The target was a c-type cytochrome from Alphaproteobacteria, related to methanol metabolism.

Target sequence, possibly a single domain: MQPDGTTDWATFNGFRRYSGNCLACHGPDGAGSSFGPALMESLKVLTYEQFYEVVVNGKTDVNTATTLKMPALGTDRNVMCYIDDIYAYLKARSDRAIGPGRPAKHDPKPPEAAEAEAACMAD

Starting nanobody, numbered sequentially along the chain: QVQLVESGGGLVQAGGSLRLSCAASGSVSSFLVIGWYRQAPGKQRELVAAIKKGGNPLYADSVKGRFTLSRDNAKNTVYLQMNSLKPEDTAVYYCNVNDDGSYWGQGTQVTVSS

Here is the predicted structure of the unmutated complex.
């Protein structure tokens, strides 16, 4: 986050993509729910590579009280094309670099981000 | 239907190099996520390298600078170039492709002798 509270594009887009793809199970702001753990806490111990692997391949036993599962999302373009942005948002929450809620200000989308998105989503 | 066959494993001395290949059959034009994983005896499988469509490769910290993931689209083949091999790299290596489904090869053994 910049000193004036402006969020870079990746973190802002990560907020949007988290909200659309992850929030239903992991709760608002990455803070968890009865369906999935608080990802802002999980990322204090998970490396990016471990996060990436769980998103792609899924995980059984995400909750010891029930048989809840993290689904394998490696085939879902709406997740995978934005996984770096989602991680950036959740890591920023975990590090407390941004507060809860929608970021008020953000940088414009860089051309490289638009190109990478188009390449990933193409099909 | 995608079928994956890994090859290129074998026995190599520490400091040596191997190139793993993962040949894909069937419709491969829209691979979304490609990855290499490894599993040593008695350990959990771990991600070694991955790439999403349109993105840059991701590497595990333990292999950065030594391993390189690449793709030859004309041959529908994914490669893992492994340089400066260490005994700790000994494992079965698997390729994984995600597209309309998630597909795994049966693995190729890499053994690095000290």
């Amino acid at each position: 986050m910049q000193p004036d509270g402006t969020t870079d594009w990746a973190t802002f887009n990560g907020f949007r993509r988290y909200s659309g793809n992850c929030l239903a199970c992991h709760g608002p702001d990455g803070a968890g729910s009865s369906f999935g753990p608080a990802l802002m806490e999980s990322l204090k111990v998970l490396t990016y590579e471990q996060f990436y692997e769980v998103v792609v391949n899924g995980k059984t036993d995400v909750n010891t009280a029930t048989t809840l599962k993290m689904p394998a999302l490696g085939t879902d373009r709406n997740v995978m094309c934005y996984i770096d942005d989602i991680y950036a948002y959740l890591k920023a929450r975990s590090d407390r670099a941004i507060g809860p809620g929608r970021p008020a200000k953000h940088d414009p989308k860089p051309p490289e981000a638009a190109e990478a998105e188009a390449a990933c989503m193409a099909d | 239907q995608v079928q994956l066959v890994e090859s290129g494993g074998g026995l190599v001395q520490a400091g040596g190099s191997l190139r793993l290949s993962c040949a894909a059959s069937g419709s491969v034009s829209s691979f979304l996520v490609i990855g290499w994983y490894r599993q040593a005896p008695g350990k959990q499988r771990e991600l070694v390298a991955a790439i999403k469509k349109g993105g840059n490769p991701l590497y595990a910290d333990s292999v950065k600078g030594r391993f390189t993931l690449s793709r030859d689209n004309a041959k529908n083949t994914v490669y893992l170039q492994m340089n400066s091999l260490k005994p700790e790299d000994t494992a079965v290596y698997y390729c994984n492709v995600n597209d309309d489904g998630s597909y795994w090869g049966q693995g190729t053994q890499v053994t690095v002798s000290s």

All structures and outcomes here were predicted by computer, and none was measured.

## Design 1: position 50

Swapping the binder's alanine 50 to glutamate, in CDR2, gave a large predicted loss. Ala50 had rested against the target's Tyr52, and with glutamate the model found no reliable binding arrangement. A small methyl group probably suited this spot beside an aromatic ring better than a longer, charged side chain.

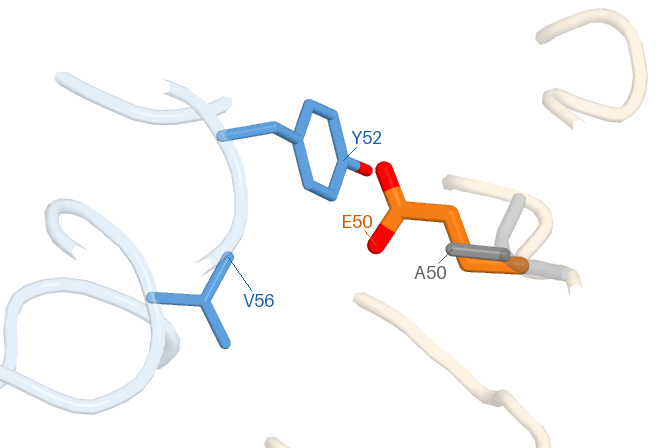
Alanine 50 to glutamate, overlaid on the parent pose near target Tyr52 and Val56, with the old side chain gray, the new one orange and the target blue. These views use one predicted model apiece and draw its polar contacts as dashes; some don't hold up in repeat predictions, and the text doesn't count them.

## Design 2: position 101

Changing glycine 101 to asparagine, in CDR3, was strongly disfavored by the calculation. Gly101 had only grazed the target's Thr75, yet the variant could not be placed with confidence. The loop may have needed glycine's unusual backbone freedom.

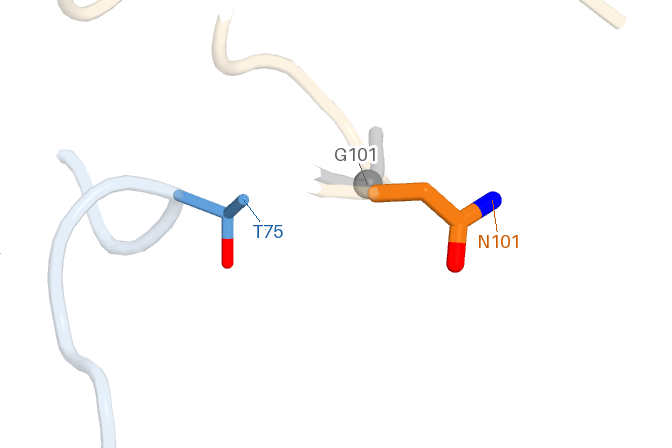
Glycine 101 to asparagine, overlaid on the parent pose near target Thr75.

## Design 3: position 53

With lysine 53 to asparagine, in CDR2, the design was predicted to bind far more weakly. Lys53 had lain against the target's Cys120 and hydrogen-bonded to the backbone of Ala122, though near the like charge of Arg77. Removing that possible repulsion left no dependable pose, perhaps because asparagine was too short to keep the useful contacts.

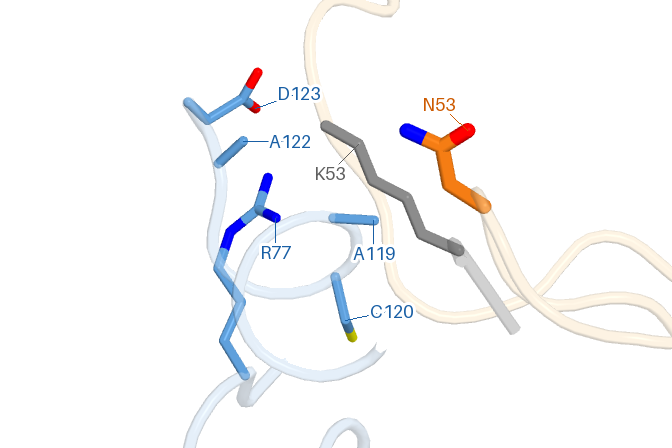
Lysine 53 to asparagine, overlaid on the parent pose near target Arg77, Cys120 and Ala122.

## Design 4: position 101

The swap of glycine 101 to tryptophan was far inferior by the score. Glycine's faint contact with the target's Thr75 gave way to an uncertain placement of the whole binder. A large ring fared as poorly as a modest amide, suggesting that the side chain's presence mattered more than its chemistry.

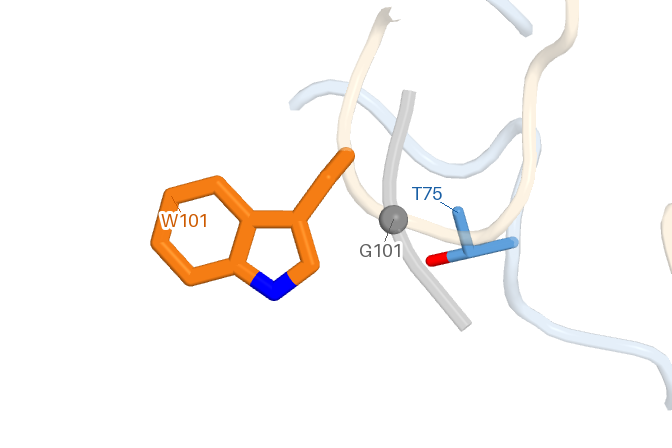
Glycine 101 to tryptophan, overlaid on the parent pose near target Thr75.

## Design 5: position 54

Taking glycine 54 to tyrosine, in CDR2, made the design much less likely to bind, by the model. Gly54 had skimmed the target's helical Ala116, Ala119 and Cys120, whereas the variant had no trustworthy pose. So close an approach to a helix may have left no space for a ring.

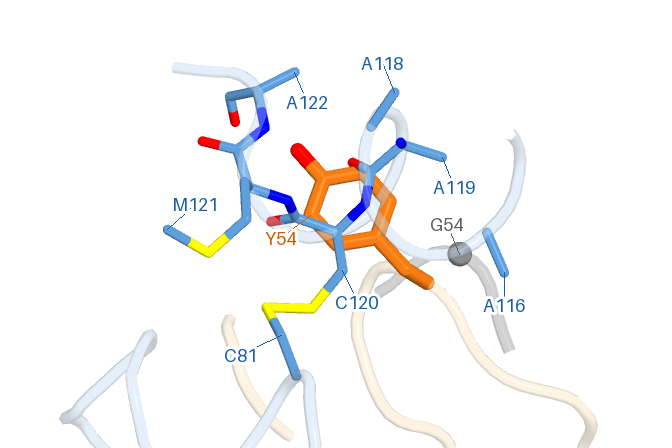
Glycine 54 to tyrosine, overlaid on the parent pose near target Ala116, Ala119 and Cys120.

## Design 6: position 54

Swapping glycine 54 to isoleucine brought a large predicted loss. A hydrophobic side chain could in principle have suited the target's Ala116, Ala119 and Cys120, but no reliable complex emerged. Crowding or strain in the CDR2 backbone could account for both this result and that of tyrosine.

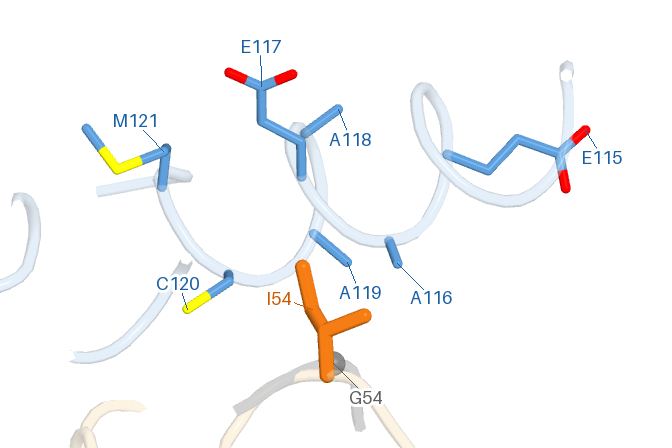
Glycine 54 to isoleucine, overlaid on the parent pose near target Ala116, Ala119 and Cys120.

## Design 7: position 30

The change of serine 30 to arginine, in CDR1, was superior by the score, and this design became the parent sequence. Ser30 had brushed the target's Arg77 and Asp123, while Arg30 held no persistent contact with the target. The contacts did not explain the gain.

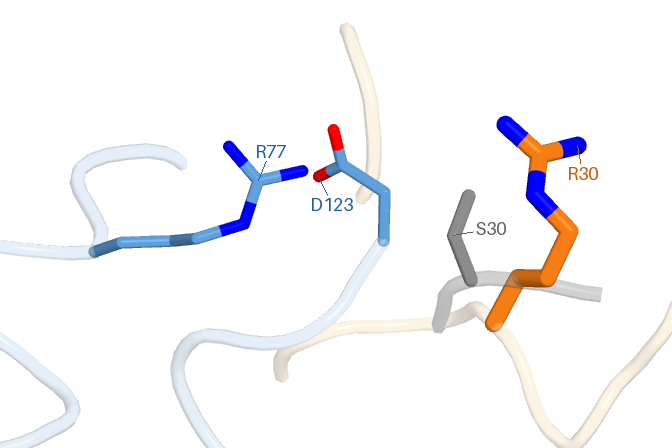
Serine 30 to arginine, with target Arg77 and Asp123.

## Design 8: position 32

Changing leucine 32 to histidine, in CDR1, was heavily disfavored by the calculation. Leu32 had nestled against the target's Thr75, Asp76, Arg77 and Met80, but histidine retained only Arg77 and Met80. A flat, more polar ring apparently fitted this surface less well than a branched aliphatic side chain.

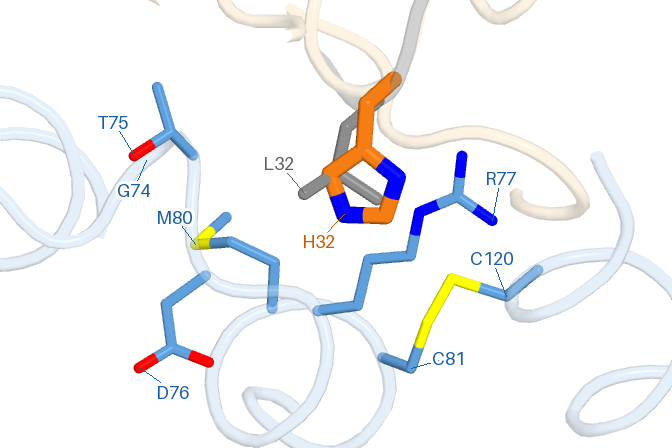
Leucine 32 to histidine, with target Thr75, Asp76, Arg77 and Met80.

## Design 9: position 53

On the Arg30 parent sequence, lysine 53 to asparagine was far inferior by the score. Here Lys53 had met the target's Cys120 and the Ala122 backbone without a close approach to Arg77. Asparagine again left the pose unresolved, consistent with a need for lysine's reach or charge.

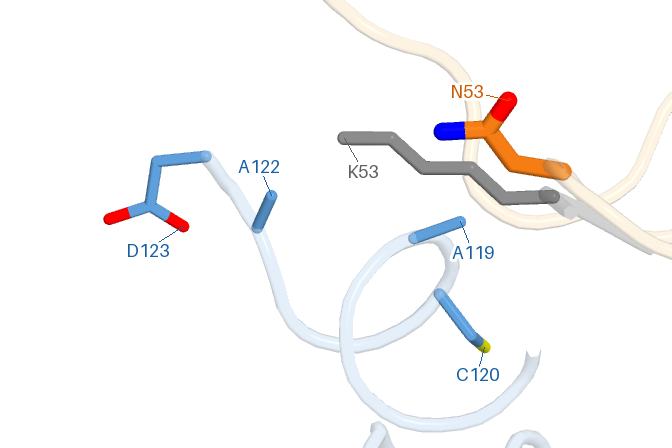
Lysine 53 to asparagine, overlaid on the parent pose near target Cys120 and Ala122.

## Design 10: position 32

With leucine 32 to tryptophan, the design was predicted to bind much more weakly. Trp32 kept the target's Thr75, Arg77 and Met80, reached Cys81 and Cys120, and hydrogen-bonded to the Gly74 backbone. However, it lost Asp76, and the binder's Val33 lost the target's Tyr52. As with histidine, a rigid ring may have been the wrong shape, despite the added contacts.

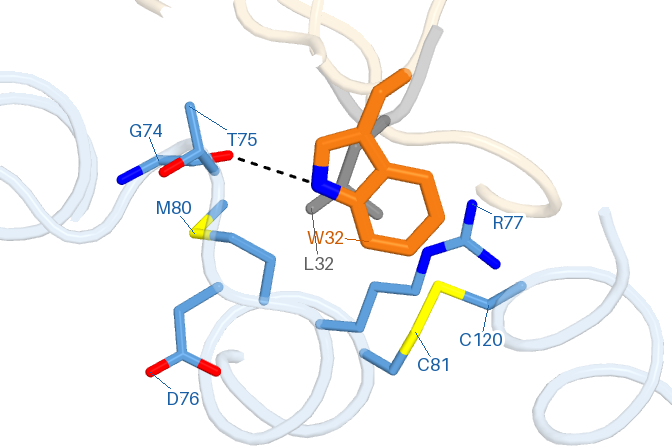
Leucine 32 to tryptophan, with target Gly74, Thr75, Arg77, Met80, Cys81 and Cys120.

## Design 11: position 33

Swapping valine 33 to leucine, in CDR1, produced a predicted gain and was carried into the parent sequence. Val33 had touched the target's Tyr52 and Met80; Leu33 kept Met80 and exchanged Tyr52 for Val56 and Gly74. The binder's Leu47 took up contact with Tyr52, and its Lys52 formed a salt bridge with the target's Asp84. The longer side chain probably filled this hydrophobic patch better and helped its neighbors settle.

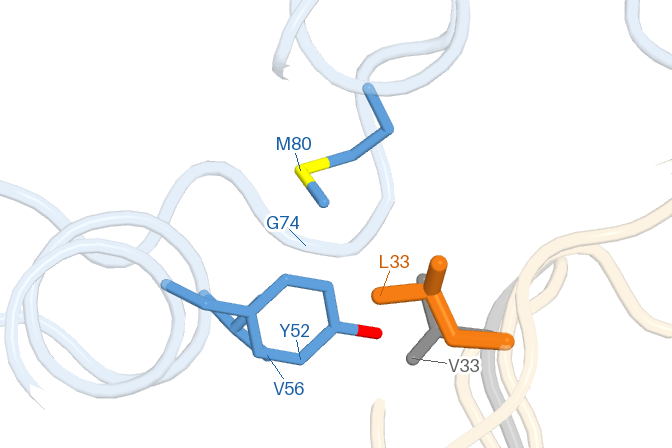
Valine 33 to leucine, with target Tyr52, Val56, Gly74 and Met80.

## Design 12: position 53

Changing lysine 53 to arginine left the design about level by the score, so lysine stayed. Arg53 preserved the contacts with the target's Cys120 and Ala122, remained near Arg77, and added a hydrogen bond to the Cys120 backbone. Elsewhere, the salt bridge from the binder's Lys52 disappeared, and Leu47 replaced Leu58 against the target's Glu49. Either long, basic side chain seemed adequate.

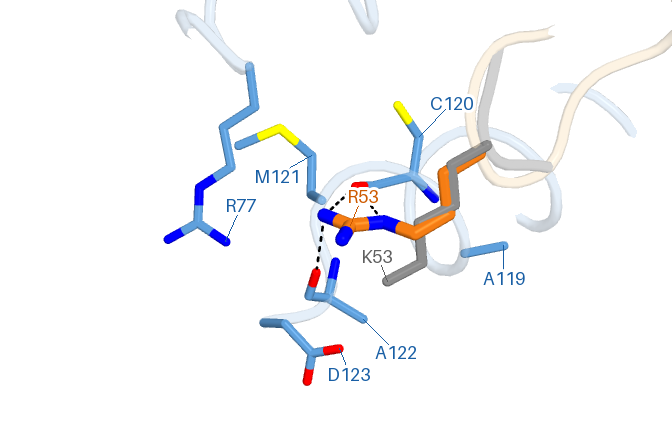
Lysine 53 to arginine, with target Arg77, Cys120 and Ala122.

## Design 13: position 101

The swap of glycine 101 to tyrosine made binding far less likely, by the model. Like glycine, Tyr101 only grazed the target's Thr75, and the binder's Asn98 even gained a hydrogen bond to the target's Gly74 backbone. These contacts did not account for the loss, though a backbone preference for glycine would fit every swap tried here.

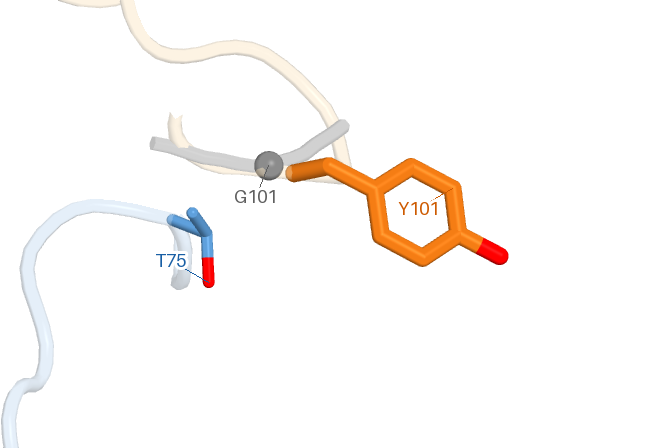
Glycine 101 to tyrosine, with target Thr75.

## Design 14: position 53

With Arg30 and Leu33 in place, lysine 53 to asparagine gave a large predicted loss. Lys53 had still engaged the target's Cys120 and Ala122, and without it no convincing pose formed. The gains elsewhere had apparently not made this anchor dispensable.

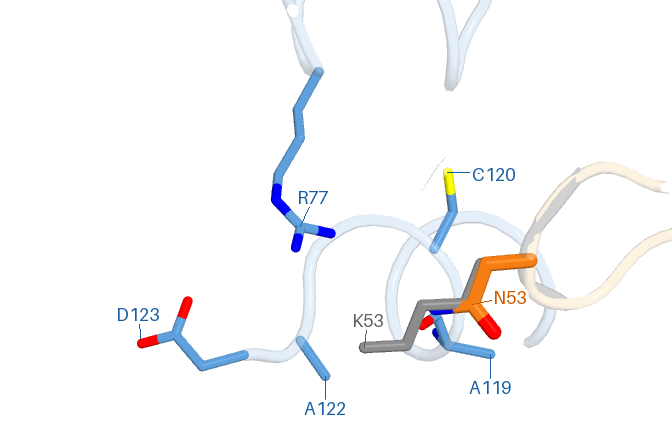
Lysine 53 to asparagine, overlaid on the parent pose near target Arg77, Cys120 and Ala122.

## Design 15: position 50

Taking alanine 50 to tyrosine was strongly disfavored by the calculation. Tyr50 kept the target's Tyr52 and added packing and a hydrogen bond with Tyr48. The binder's Arg45 also paired with the target's Glu53, and its Lys52 bonded to the Cys81 backbone. But the binder's Leu58 lost the target's Glu49 and Tyr52, and Lys64 lost its salt bridge to Glu49. Together with the glutamate result, this suggested too little room for a large side chain.

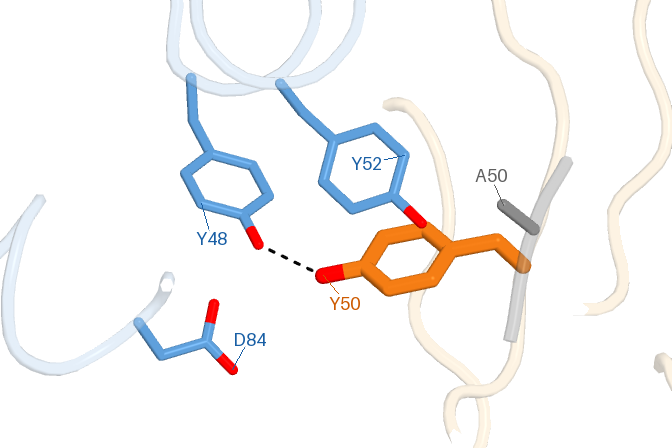
Alanine 50 to tyrosine, with target Tyr48 and Tyr52.

## Design 16: position 53

The design carrying lysine 53 to glutamate was predicted to bind far more weakly. An acid might have complemented the target's Arg77, but the model could no longer position the binder reliably. Glutamate cannot donate a hydrogen bond to a backbone carbonyl, the likely partner on the target's Ala122, and the nearby Asp123 may have repelled it.

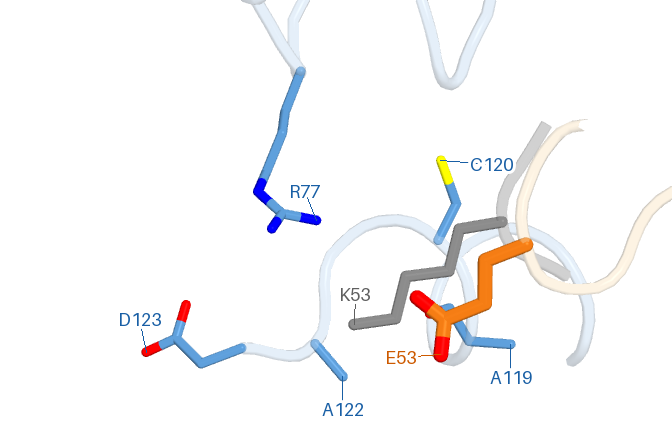
Lysine 53 to glutamate, overlaid on the parent pose near target Arg77, Ala122 and Asp123.

## Design 17: position 102

Swapping serine 102 to glutamine, in CDR3, made little difference to the prediction and was not kept. Ser102 had brushed the target's Thr75, whereas Gln102 hydrogen-bonded to Asn57. The binder's Leu33 gained contact with the target's Tyr52 while Asn98 lost Thr75, so the changes may have offset each other.

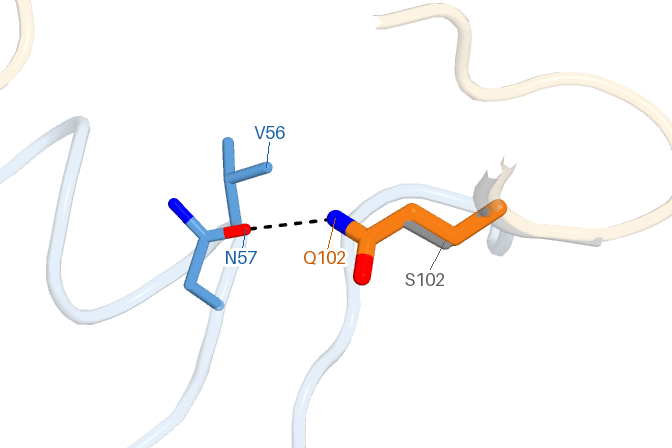
Serine 102 to glutamine, with target Val56 and Asn57.

## Design 18: position 58

Changing leucine 58 to histidine, in CDR2, was favored by the calculation, making this the new parent sequence. His58 kept leucine's contacts with the target's Tyr48 and Glu49, gave up Tyr52, and hydrogen-bonded to Glu49. In the binder's framework, Leu47 and Ala60 closed against Glu49, the like-charged Asp61 no longer sat near it, and Arg45 paired with the target's Glu53. The binder's Lys64 lost its salt bridge to Glu49, and Asn98 lost the target's Thr75. A ring able to donate a hydrogen bond plausibly suited this acidic edge better than leucine.

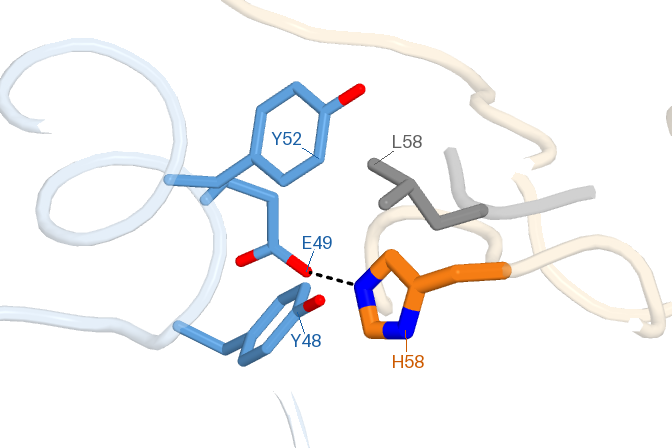
Leucine 58 to histidine, with target Tyr48, Glu49 and Tyr52.

## Design 19: position 52

With lysine 52 to arginine, in CDR2, the design was about as likely to bind, by the model, and lysine was retained. Both residues lay against the target's Cys81 and formed a salt bridge with Asp84. Arginine also reached Cys120 without apparent benefit, suggesting that the shared positive charge mattered more.

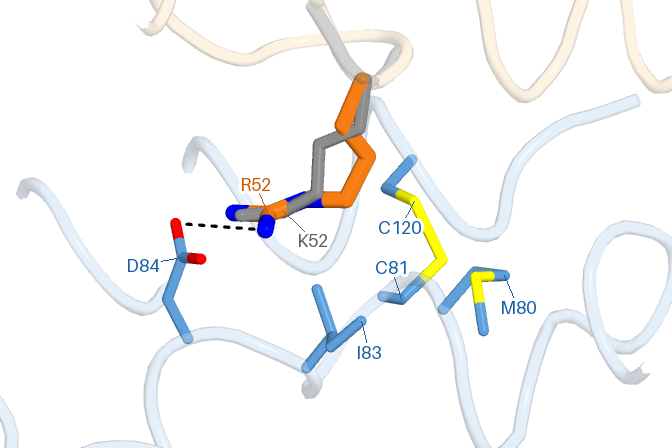
Lysine 52 to arginine, with target Cys81, Asp84 and Cys120.

## The final design

The best design combined serine 30 to arginine, valine 33 to leucine and leucine 58 to histidine. It was far superior to the start by the score, with a confidently predicted interface.

Final sequence: QVQLVESGGGLVQAGGSLRLSCAASGSVSRFLLIGWYRQAPGKQRELVAAIKKGGNPHYADSVKGRFTLSRDNAKNTVYLQMNSLKPEDTAVYYCNVNDDGSYWGQGTQVTVSS

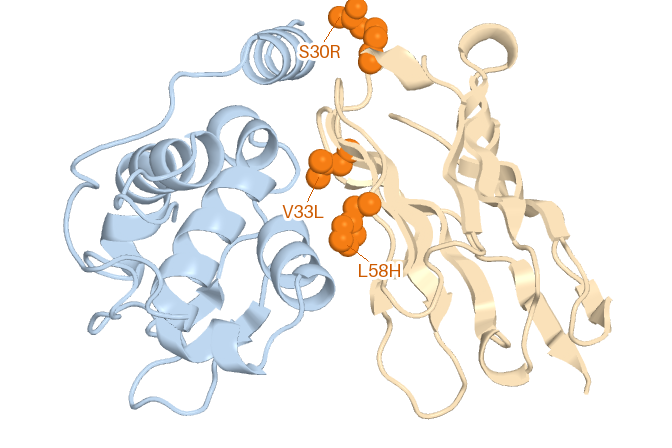
The final complex, with the target pale blue, the binder pale orange and the side chains that differ from the start as orange spheres.

## What the predictions favored

The predictions favored leucines at binder positions 32 and 33, around the target's Met80, and a small residue at 50, against Tyr52. The target's acidic residues were met by hydrogen-bond donors and positive charges: His58 at Glu49, lysine or arginine 52 at Asp84, and Arg45 at Glu53. Position 53 called for lysine or arginine reaching the target's Cys120 and Ala122 backbone, even with Arg77 nearby.

The binder's Tyr37, Leu47, Ala60 and Asn98 also contributed contacts but, like Arg45, were never varied. Arg30 was favored for reasons the contacts did not reveal, and position 102 accepted serine or glutamine.

The calculation disfavored aromatic rings at 32, glutamate or tyrosine at 50, asparagine or glutamate at 53, and every tested replacement of Gly54 or Gly101. Extra contacts from bulky side chains did not improve predicted binding; the favored changes within the interface were modest adjustments of length or polarity.